# Design review: a nanobody against ribosomal protein uS10

The target is small ribosomal subunit protein uS10 from the Parcubacteria group.

Target sequence: MAKETKSQKKKQDEKSKSDYTPRIRIKIKSYDYRVIDETLKEIISAVSRSGAKVVGPIFLPTVKRKYTVLRSSFVHKNSQDQFEKRIHNRLVDIMDFNHQTLEILRSLNLPAGVDVEIKM

Starting nanobody, numbered sequentially rather than by an antibody scheme: QVQLVESGGGLVQSGDSLRLSCTASGRTSSIYLMGWYRQAPGKRRELVADISINGKTTYADSVKGRFTISRDNTKDTVYLQMNSLKPEDTAVYYCNAFDHIPMPDYWGKGTQVTVSS

Predicted starting complex, target first:
């Protein structure tokens, strides 16, 4: 009957509405937290001027990489010299972007030591 | 694969109006961003206007108040209403669509708009 058809139509409409929020995700990595945070502020400022909406930043867990170096002189407690490098990660989502936003992202001038991955 | 077909270009007098249209065809999911670029002889291609699937619009400063962009999402068609045309609006107008990174933009073949003094 008509009520059953109307009910099924409502379910389909609700599902299709939830799928219409595309975003651009920017993941930024660096060994230097000060450089990454400065770069991030510049990106957010430029993108915001294009009229896009910025969500974040999100501070992702720092990735640690440990290195052990063989040394010929071991006279101190820490003489085996374990080296640790920390990779800082930041994540920003961009919503409601336009062609001006895309031009900004395509023309980014990143400082040395900053790696950027842009996905949708 | 998406194909863009423009129509509506031509030769008009200063002060006249034109309406461009561009229809996307091919494998279809909704296209997020559609718009118009133009390129005059000897100049770089520049953005004229764009419109998102949500109806949010952007215009170049040189066309604000004169051009209006709109779209019909059911037909995947974008329109550019160009009023109060000036000789400096003379260019080839290209339809552009952006859907997904890292895919390149889709471009139409272009339609000539010529505005005489």
């Amino acid at each position: 009957m008509a009520k059953e058809t109307k009910s099924q139509k409502k379910k389909q409409d609700e599902k299709s509405k939830s799928d219409y929020t595309p975003r651009i995700r920017i993941k930024i990595k660096s060994y230097d937290y000060r450089v990454i945070d400065e770069t991030l502020k510049e990106i957010i400022s430029a993108v915001s001027r294009s009229g896009a909406k910025v969500v974040g930043p999100i501070f992702l867990p720092t990735v640690k990489r440990k290195y052990t170096v063989l040394r010929s002189s071991f006279v101190h407690k820490n003489s085996q010299d374990q080296f640790e490098k920390r990779i800082h990660n930041r994540l920003v989502d961009i919503m409601d972007f336009n062609h001006q936003t895309l031009e900004i992202l395509r023309s980014l001038n990143l400082p040395a030591g900053v790696d950027v991955e842009i996905k949708m | 694969q998406v194909q863009l077909v423009e129509s509506g270009g031509g030769l008009v007098q200063s002060g006249d109006s034109l309406r461009l249209s561009c229809t996307a065809s091919g494998r279809t999911s909704s296209i997020y961003l559609m718009g118009w670029y133009r390129q005059a002889p000897g100049k770089r291609r520049e953005l004229v206007a764009d419109i998102s699937i949500n109806g949010k619009t952007t215009y170049a400063d040189s066309v604000k108040g004169r051009f209006t962009i709109s779209r019909d999402n059911t037909k995947d068609t974008v329109y550019l209403q160009m009023n109060s045309l000036k000789p400096e609006d003379t260019a080839v107008y290209y339809c552009n669509a952006f859907d997904h990174i890292p895919m390149p933009d889709y471009w139409g073949k272009g339609t000539q708009v010529t505005v005489s003094s």

All structures and outcomes here are computed predictions, plausible but not confirmed by experiment.

## S30G

S30G is predicted to be neutral. The binder's Ser30, in CDR1, rests against target Tyr20, which glycine hardly reaches. That contact apparently contributes little, and the starting sequence remains the working design.

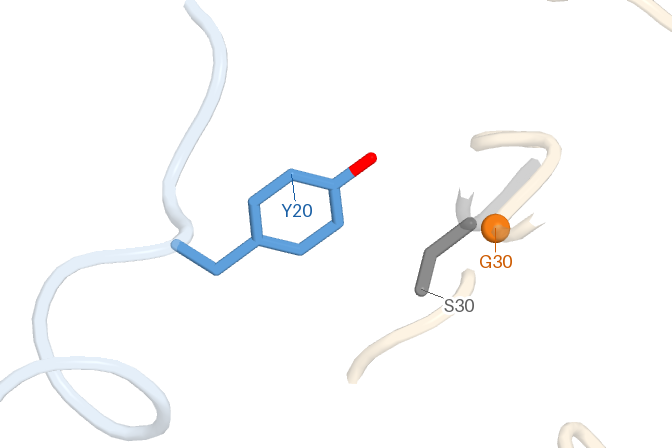
S30G beside target Tyr20, with the old side chain in gray, the new residue in orange and the target in blue. The close-ups each come from a single predicted structure, whose polar contacts are dashed; the text goes by what most predictions agree on, which may be fewer bonds.

## F98Y

With F98Y, the modelled interface deteriorates sharply. The binder's Phe98, in CDR3, sits against a hydrophobic patch formed by target Phe97, Leu102 and Met120, whereas the mutant cannot be placed reliably on the target. Tyrosine adds only a hydroxyl, so the patch may lack the room or the polar partner that this group needs. Phenylalanine stays.

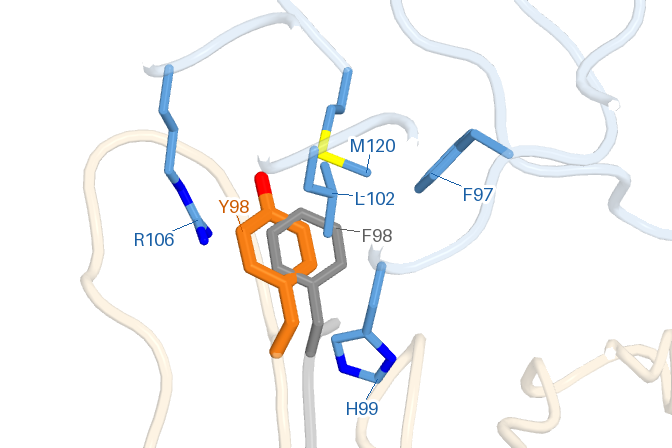
F98Y among target Phe97, His99, Leu102, Arg106 and Met120.

## T58Y/H100Y

The T58Y/H100Y mutant underperforms badly in silico and is dropped. In the working design, Thr58 of CDR2 hydrogen-bonds to target Asn98 and touches target Gln100, while His100 of CDR3 lies against target Met120. With tyrosine at both sites, no dependable binding mode emerges. The larger rings may crowd the interface, but their effects cannot be separated here.

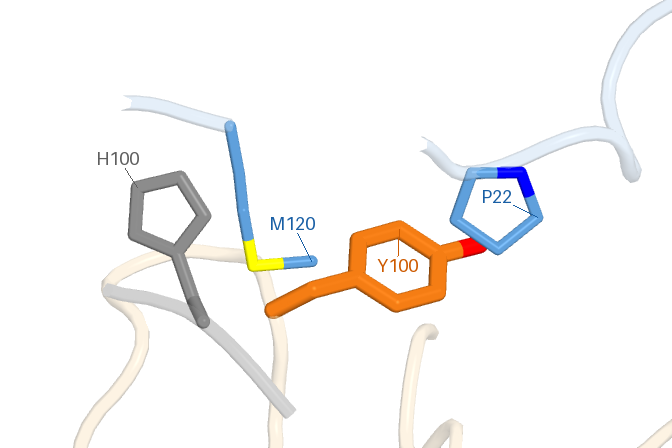
H100Y near target Pro22 and Met120, with the mutant laid onto the earlier design's pose.

## T58Q/I101Y

T58Q/I101Y is predicted to be beneficial, and this mutant becomes the working design. In CDR3, Ile101 contacts only target Met120, while Tyr101 also reaches the target's strand residue Ile118. Nearby, the backbone of binder Met103 gains a hydrogen bond to target Arg106. Binder Gln58 still touches target Asn98, but gives up threonine's hydrogen bond there and its contact with target Gln100. The broader aromatic packing is a plausible source of the gain, though neither mutation is tested alone.

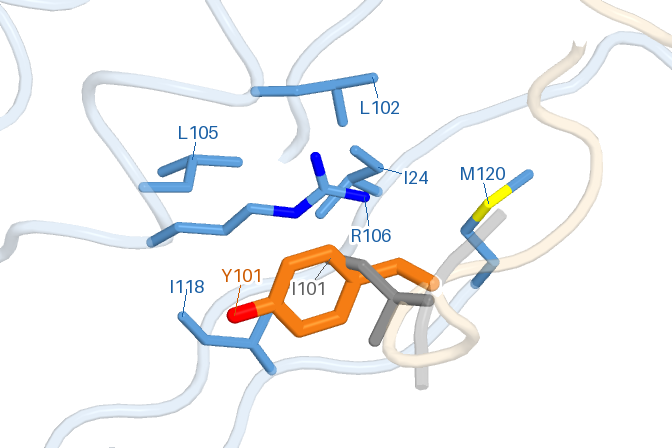
I101Y with surrounding target residues, including Leu102, Arg106, Ile118 and Met120.

## D50S/D99G

By the score, D50S/D99G is far inferior to the working design and is not kept. Asp50 in CDR2 lies against target His99 and hydrogen-bonds to both its side chain and its backbone, whereas Asp99 in CDR3 only grazes target Met120. The mutant has no convincing placement. Serine may be too short to replace the carboxylate, and glycine could also loosen CDR3.

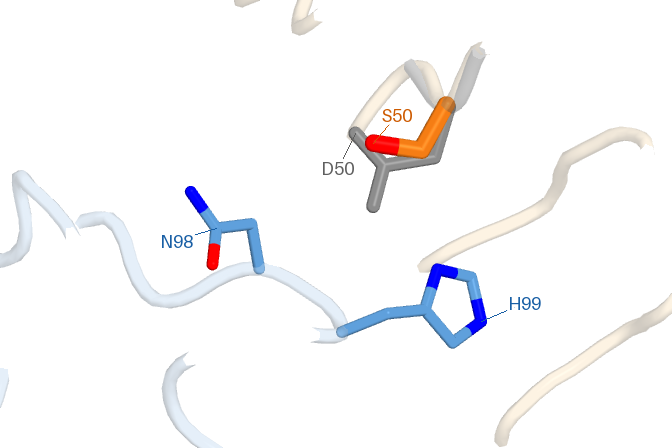
D50S beside target Asn98 and His99, with the mutant superimposed on the earlier design's pose.

## I53H/Y101L

I53H/Y101L is predicted to be strongly damaging, so the working design stands. Ile53 in CDR2 has no consistent contact with the target, while binder Tyr101 covers target Ile118 and Met120. How the mutant sits is uncertain. Leucine may not span the surface that the aromatic ring does, although histidine could instead be disturbing the shape of CDR2.

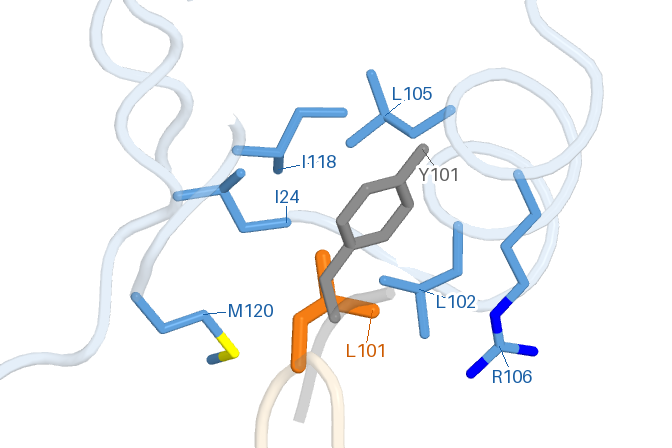
Y101L with nearby target residues, including Ile24, Leu105, Ile118 and Met120.

## L33G/K56R

The modelled interface deteriorates greatly with L33G/K56R, and both mutations are discarded. Leu33 in CDR1 presses against target Asn98 and His99. Lys56 in CDR2 hydrogen-bonds to the backbone of target Gly51 and lies along target Asp96. No trustworthy complex is obtained for the mutant. Arginine preserves the charge while glycine removes a whole packing side chain, which makes L33G the likelier, but unproven, cause.

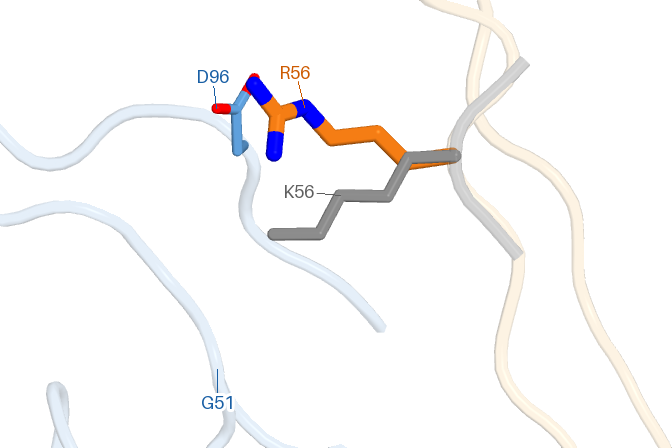
K56R near target Gly51 and Asp96, with the mutant laid onto the earlier design's pose.

## Q58Y

Q58Y underperforms the working design in silico. Like glutamine, the binder's Tyr58 touches target Asn98, and it adds packing and a hydrogen bond with target Gln100. Binder Lys56 also gains a salt bridge to target Asp96. These richer contacts do not explain the decline, and they show that extra interactions need not make a better design. Glutamine is retained.

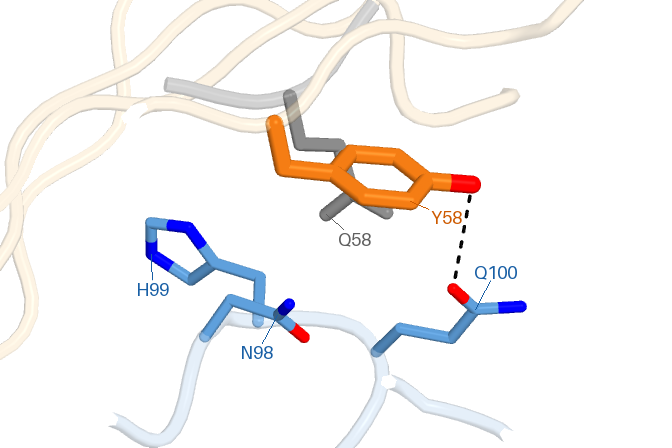
Q58Y alongside target Asn98, His99 and Gln100.

## D50N/N54H

D50N/N54H is predicted to be highly deleterious and is set aside. Both sites are in CDR2, where Asp50 hydrogen-bonds to target His99 and Asn54 only brushes target Asp96. The mutant does not settle into a credible pose. Asparagine keeps aspartate's size but loses its charge and trades an acceptor oxygen for a donor group. Together with D50S/D99G, this suggests that target His99 favors a carboxylate partner, although a second mutation clouds each case.

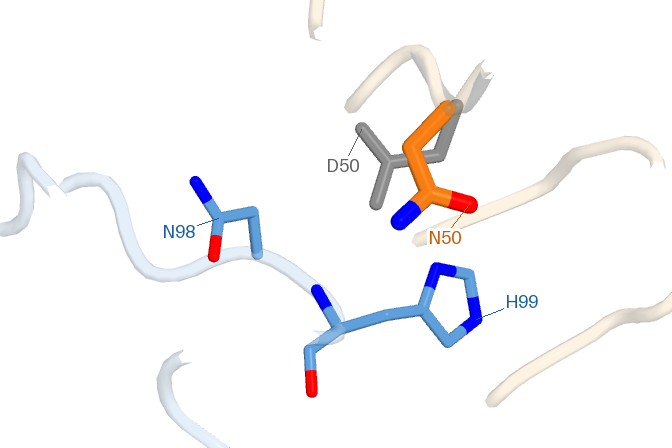
D50N next to target Asn98 and His99, with the mutant overlaid on the earlier design's pose.

## S52N

With S52N, the modelled interface improves, and the mutation joins the working design. Ser52 in CDR2 makes no lasting contact with the target, but Asn52 hydrogen-bonds to Asp96 in a target loop. The neighboring binder residue Asn54 now bonds to that aspartate too. The longer amide probably bridges a gap that serine cannot, offering a donor to an acidic residue, and it may help position the rest of CDR2.

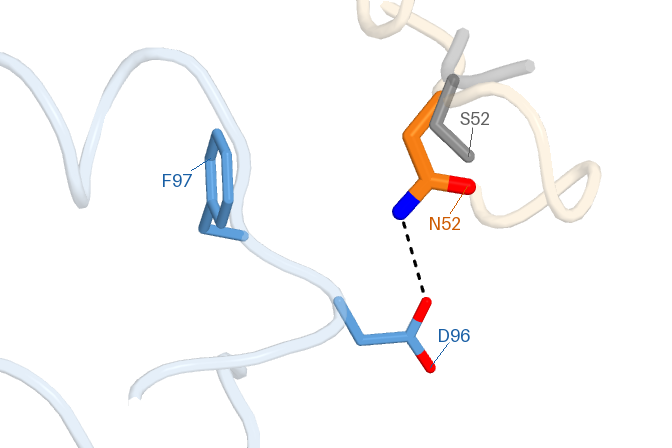
S52N with target Asp96 and Phe97.

## Y32W/Y101R

The Y32W/Y101R mutant is markedly inferior by the score and is not adopted. Tyr32 in CDR1 nestles against target Pro22 and Phe97 and hydrogen-bonds to the target backbone at Asp96 and Phe97. Tryptophan keeps the packing but loses those bonds. Binder Arg101 loses tyrosine's contact with target Ile118 and scarcely meets target Met120, perhaps because a charged side chain suits this nonpolar surface poorly. Either loss could contribute.

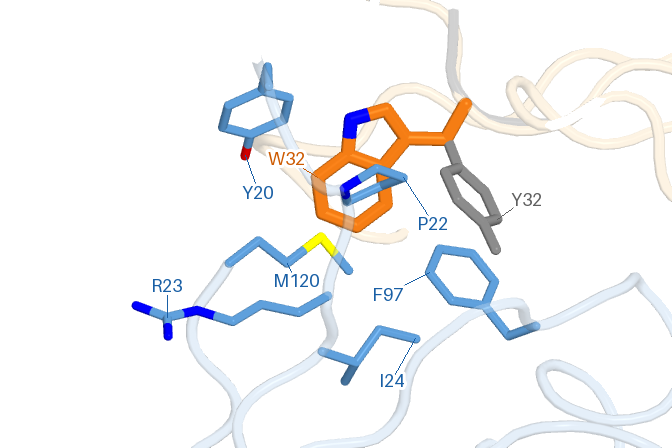
Y32W near target Tyr20, Pro22, Phe97 and Met120, with the old binder laid onto the new pose.

## Y32W/Q58Y

Combining Y32W and Q58Y is predicted to be severely damaging, and the working design is unchanged. The mutations replace the binder's Tyr32, which bonds to the target backbone, and its Gln58, which touches target Asn98. The resulting complex is too uncertain for contacts to be assigned. Q58Y is already unfavorable alone in an earlier background, and removing the Tyr32 hydroxyl may add to the cost.

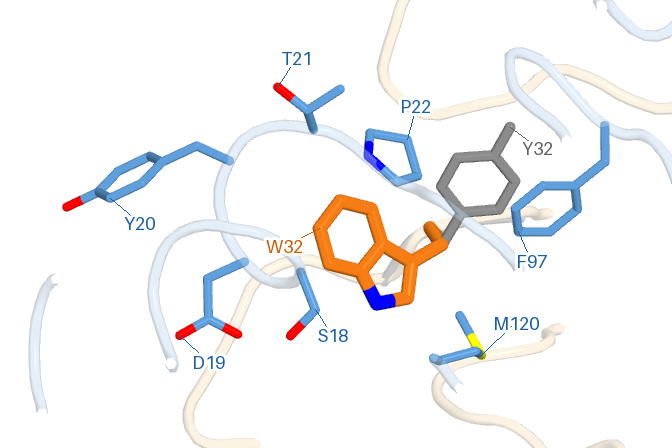
Y32W with the target stretch from Ser18 to Pro22, plus target Phe97 and Met120.

## F98Y

Made on the current working design, F98Y again underperforms by a wide margin in silico. This time binder Tyr98 can be placed, and it meets the same target residues as phenylalanine: Phe97, Leu102 and Met120. The contacts alone therefore do not account for the loss. A penalty for burying a hydroxyl among nonpolar side chains would fit both F98Y mutants. The binder keeps Phe98.

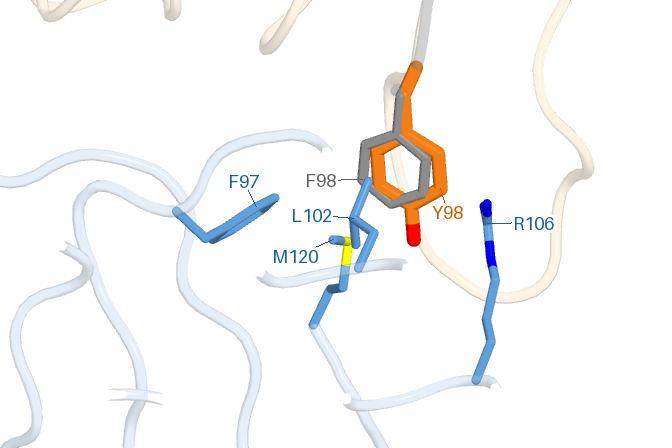
F98Y among target Phe97, Leu102, Arg106 and Met120, with the old binder superimposed on the new pose.

## Y32W

On its own, Y32W is predicted to be strongly deleterious and is rejected. Binder Trp32 still touches target Pro22 and picks up target Thr21 and Met120, but it leaves target Phe97 and makes none of tyrosine's backbone hydrogen bonds. This mutation is thus sufficient for a large loss. Tyrosine seems to fit because its ring packs while its hydroxyl reaches the backbone, a geometry that the bulkier indole does not reproduce.

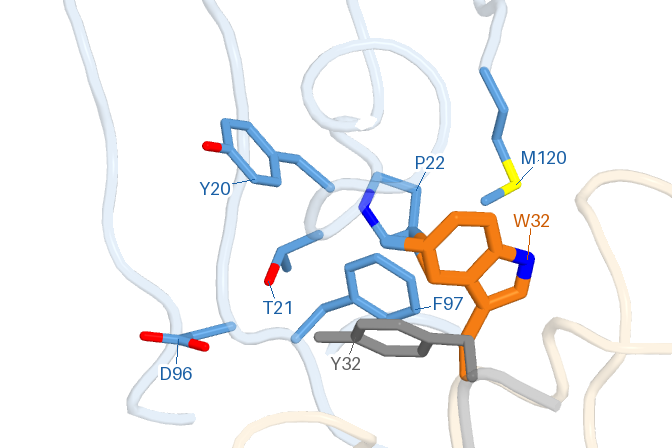
Y32W with target Tyr20, Thr21, Pro22, Asp96, Phe97 and Met120.

## Q58N/Y101R

Under Q58N/Y101R, the modelled interface deteriorates steeply, and neither mutation is carried forward. Binder Asn58 preserves the contact with target Asn98, but binder Arg101 has no stable contact to replace tyrosine's packing on target Ile118 and Met120. The hydrogen bond from binder Asn52 to target Asp96 also disappears. Arginine disengages in both mutants that carry it, suggesting a poor match, though the shorter amide at position 58 may share responsibility.

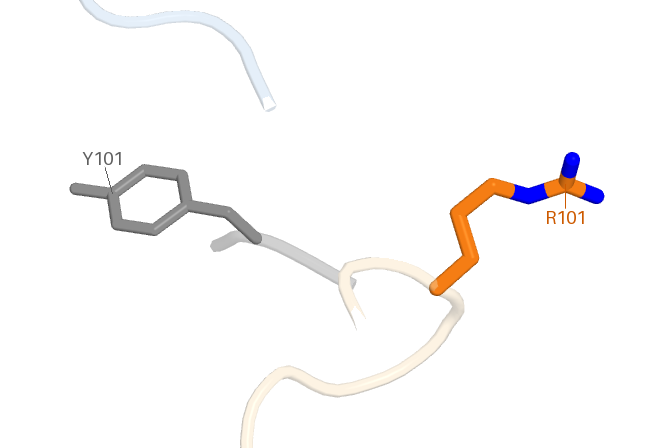
Y101R with the old binder laid onto the new pose and no target residue close enough to draw.

## H100Y

H100Y is far inferior by the score, so histidine stays. The binder's His100 touches only target Met120. Tyrosine keeps that contact, adds a hydrogen bond to the same residue's backbone and reaches target Tyr20 and Pro22. Next door, however, binder Tyr101 loses its packing against target Ile118. The larger ring may win its own contacts at the expense of a more valuable fit elsewhere in CDR3.

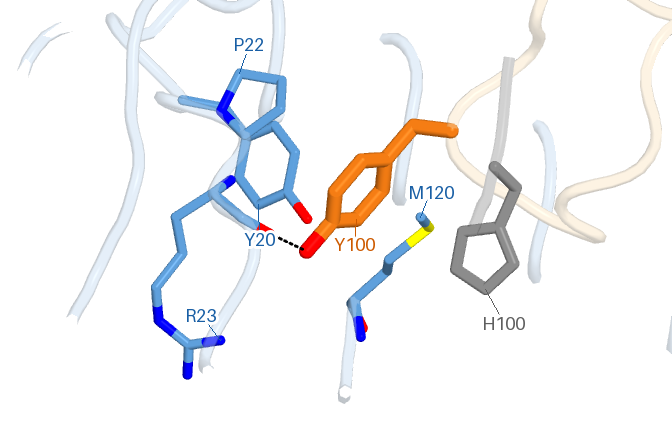
H100Y near target Tyr20, Pro22, Arg23 and Met120, with the old binder overlaid on the new pose.

## Y32W/H100Y

The Y32W/H100Y mutant underperforms heavily in silico and is not kept. In the working design, Tyr32 bonds to the target backbone and His100 leans on target Met120, but with both enlarged the binder has no reliable position. Each mutation is costly alone, and there is no sign that one compensates for the other.

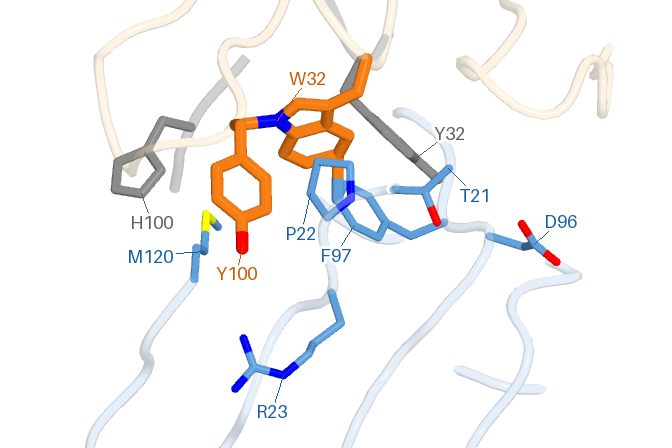
Y32W/H100Y with target Thr21, Pro22, Arg23, Asp96, Phe97 and Met120.

## The final design: S52N/T58Q/I101Y

The best design carries S52N/T58Q/I101Y. It is far superior to the starting nanobody by the score, although confidence in its predicted interface is only moderate.

Final sequence: QVQLVESGGGLVQSGDSLRLSCTASGRTSSIYLMGWYRQAPGKRRELVADININGKTQYADSVKGRFTISRDNTKDTVYLQMNSLKPEDTAVYYCNAFDHYPMPDYWGKGTQVTVSS

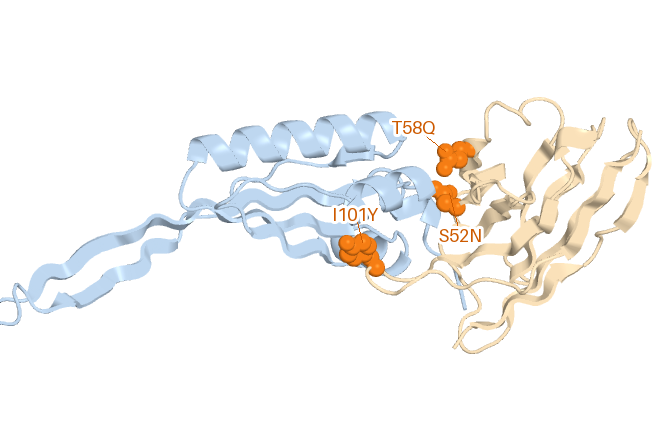
The whole final complex, with the target in pale blue, the binder in pale orange and the side chains that differ from the start as orange spheres.

## What this target wants from a binder

The predictions favor closely fitted aromatic side chains over the target's nonpolar surface. Binder position 98 does better with phenylalanine than tyrosine against target Phe97, Leu102 and Met120. Position 32 favors tyrosine, which combines packing on target Pro22 and Phe97 with backbone hydrogen bonds. Tyrosine also appears best at binder position 101, spanning target Ile118 and Met120, though that evidence comes from paired mutations. Binder position 100 prefers histidine to the larger tyrosine.

On the polar side, the modelled interface centers on target His99, which hydrogen-bonds to binder Asp50 and Asn96 and is surrounded by binder Leu33, Tyr37 and Leu47. Target Asp96 favors an amide at binder position 52, supported by the binder's Asn54 and Lys56. Target Arg106 pairs with binder Asp105 and the Met103 backbone. Of these binder residues, Tyr37, Leu47, Asn96, Met103 and Asp105 are never mutated, so their importance rests on contacts alone. Glutamine serves at binder position 58, and position 30 tolerates glycine.

The predictions argue directly against tryptophan at binder position 32 and tyrosine at 58, 98 or 100. Less directly, they disfavor removing the binder's Asp50 carboxylate or Leu33 side chain, or putting leucine or arginine at 101. Overall, they favor reaching nearby target residues while leaving the aromatic packing and backbone hydrogen bonds intact.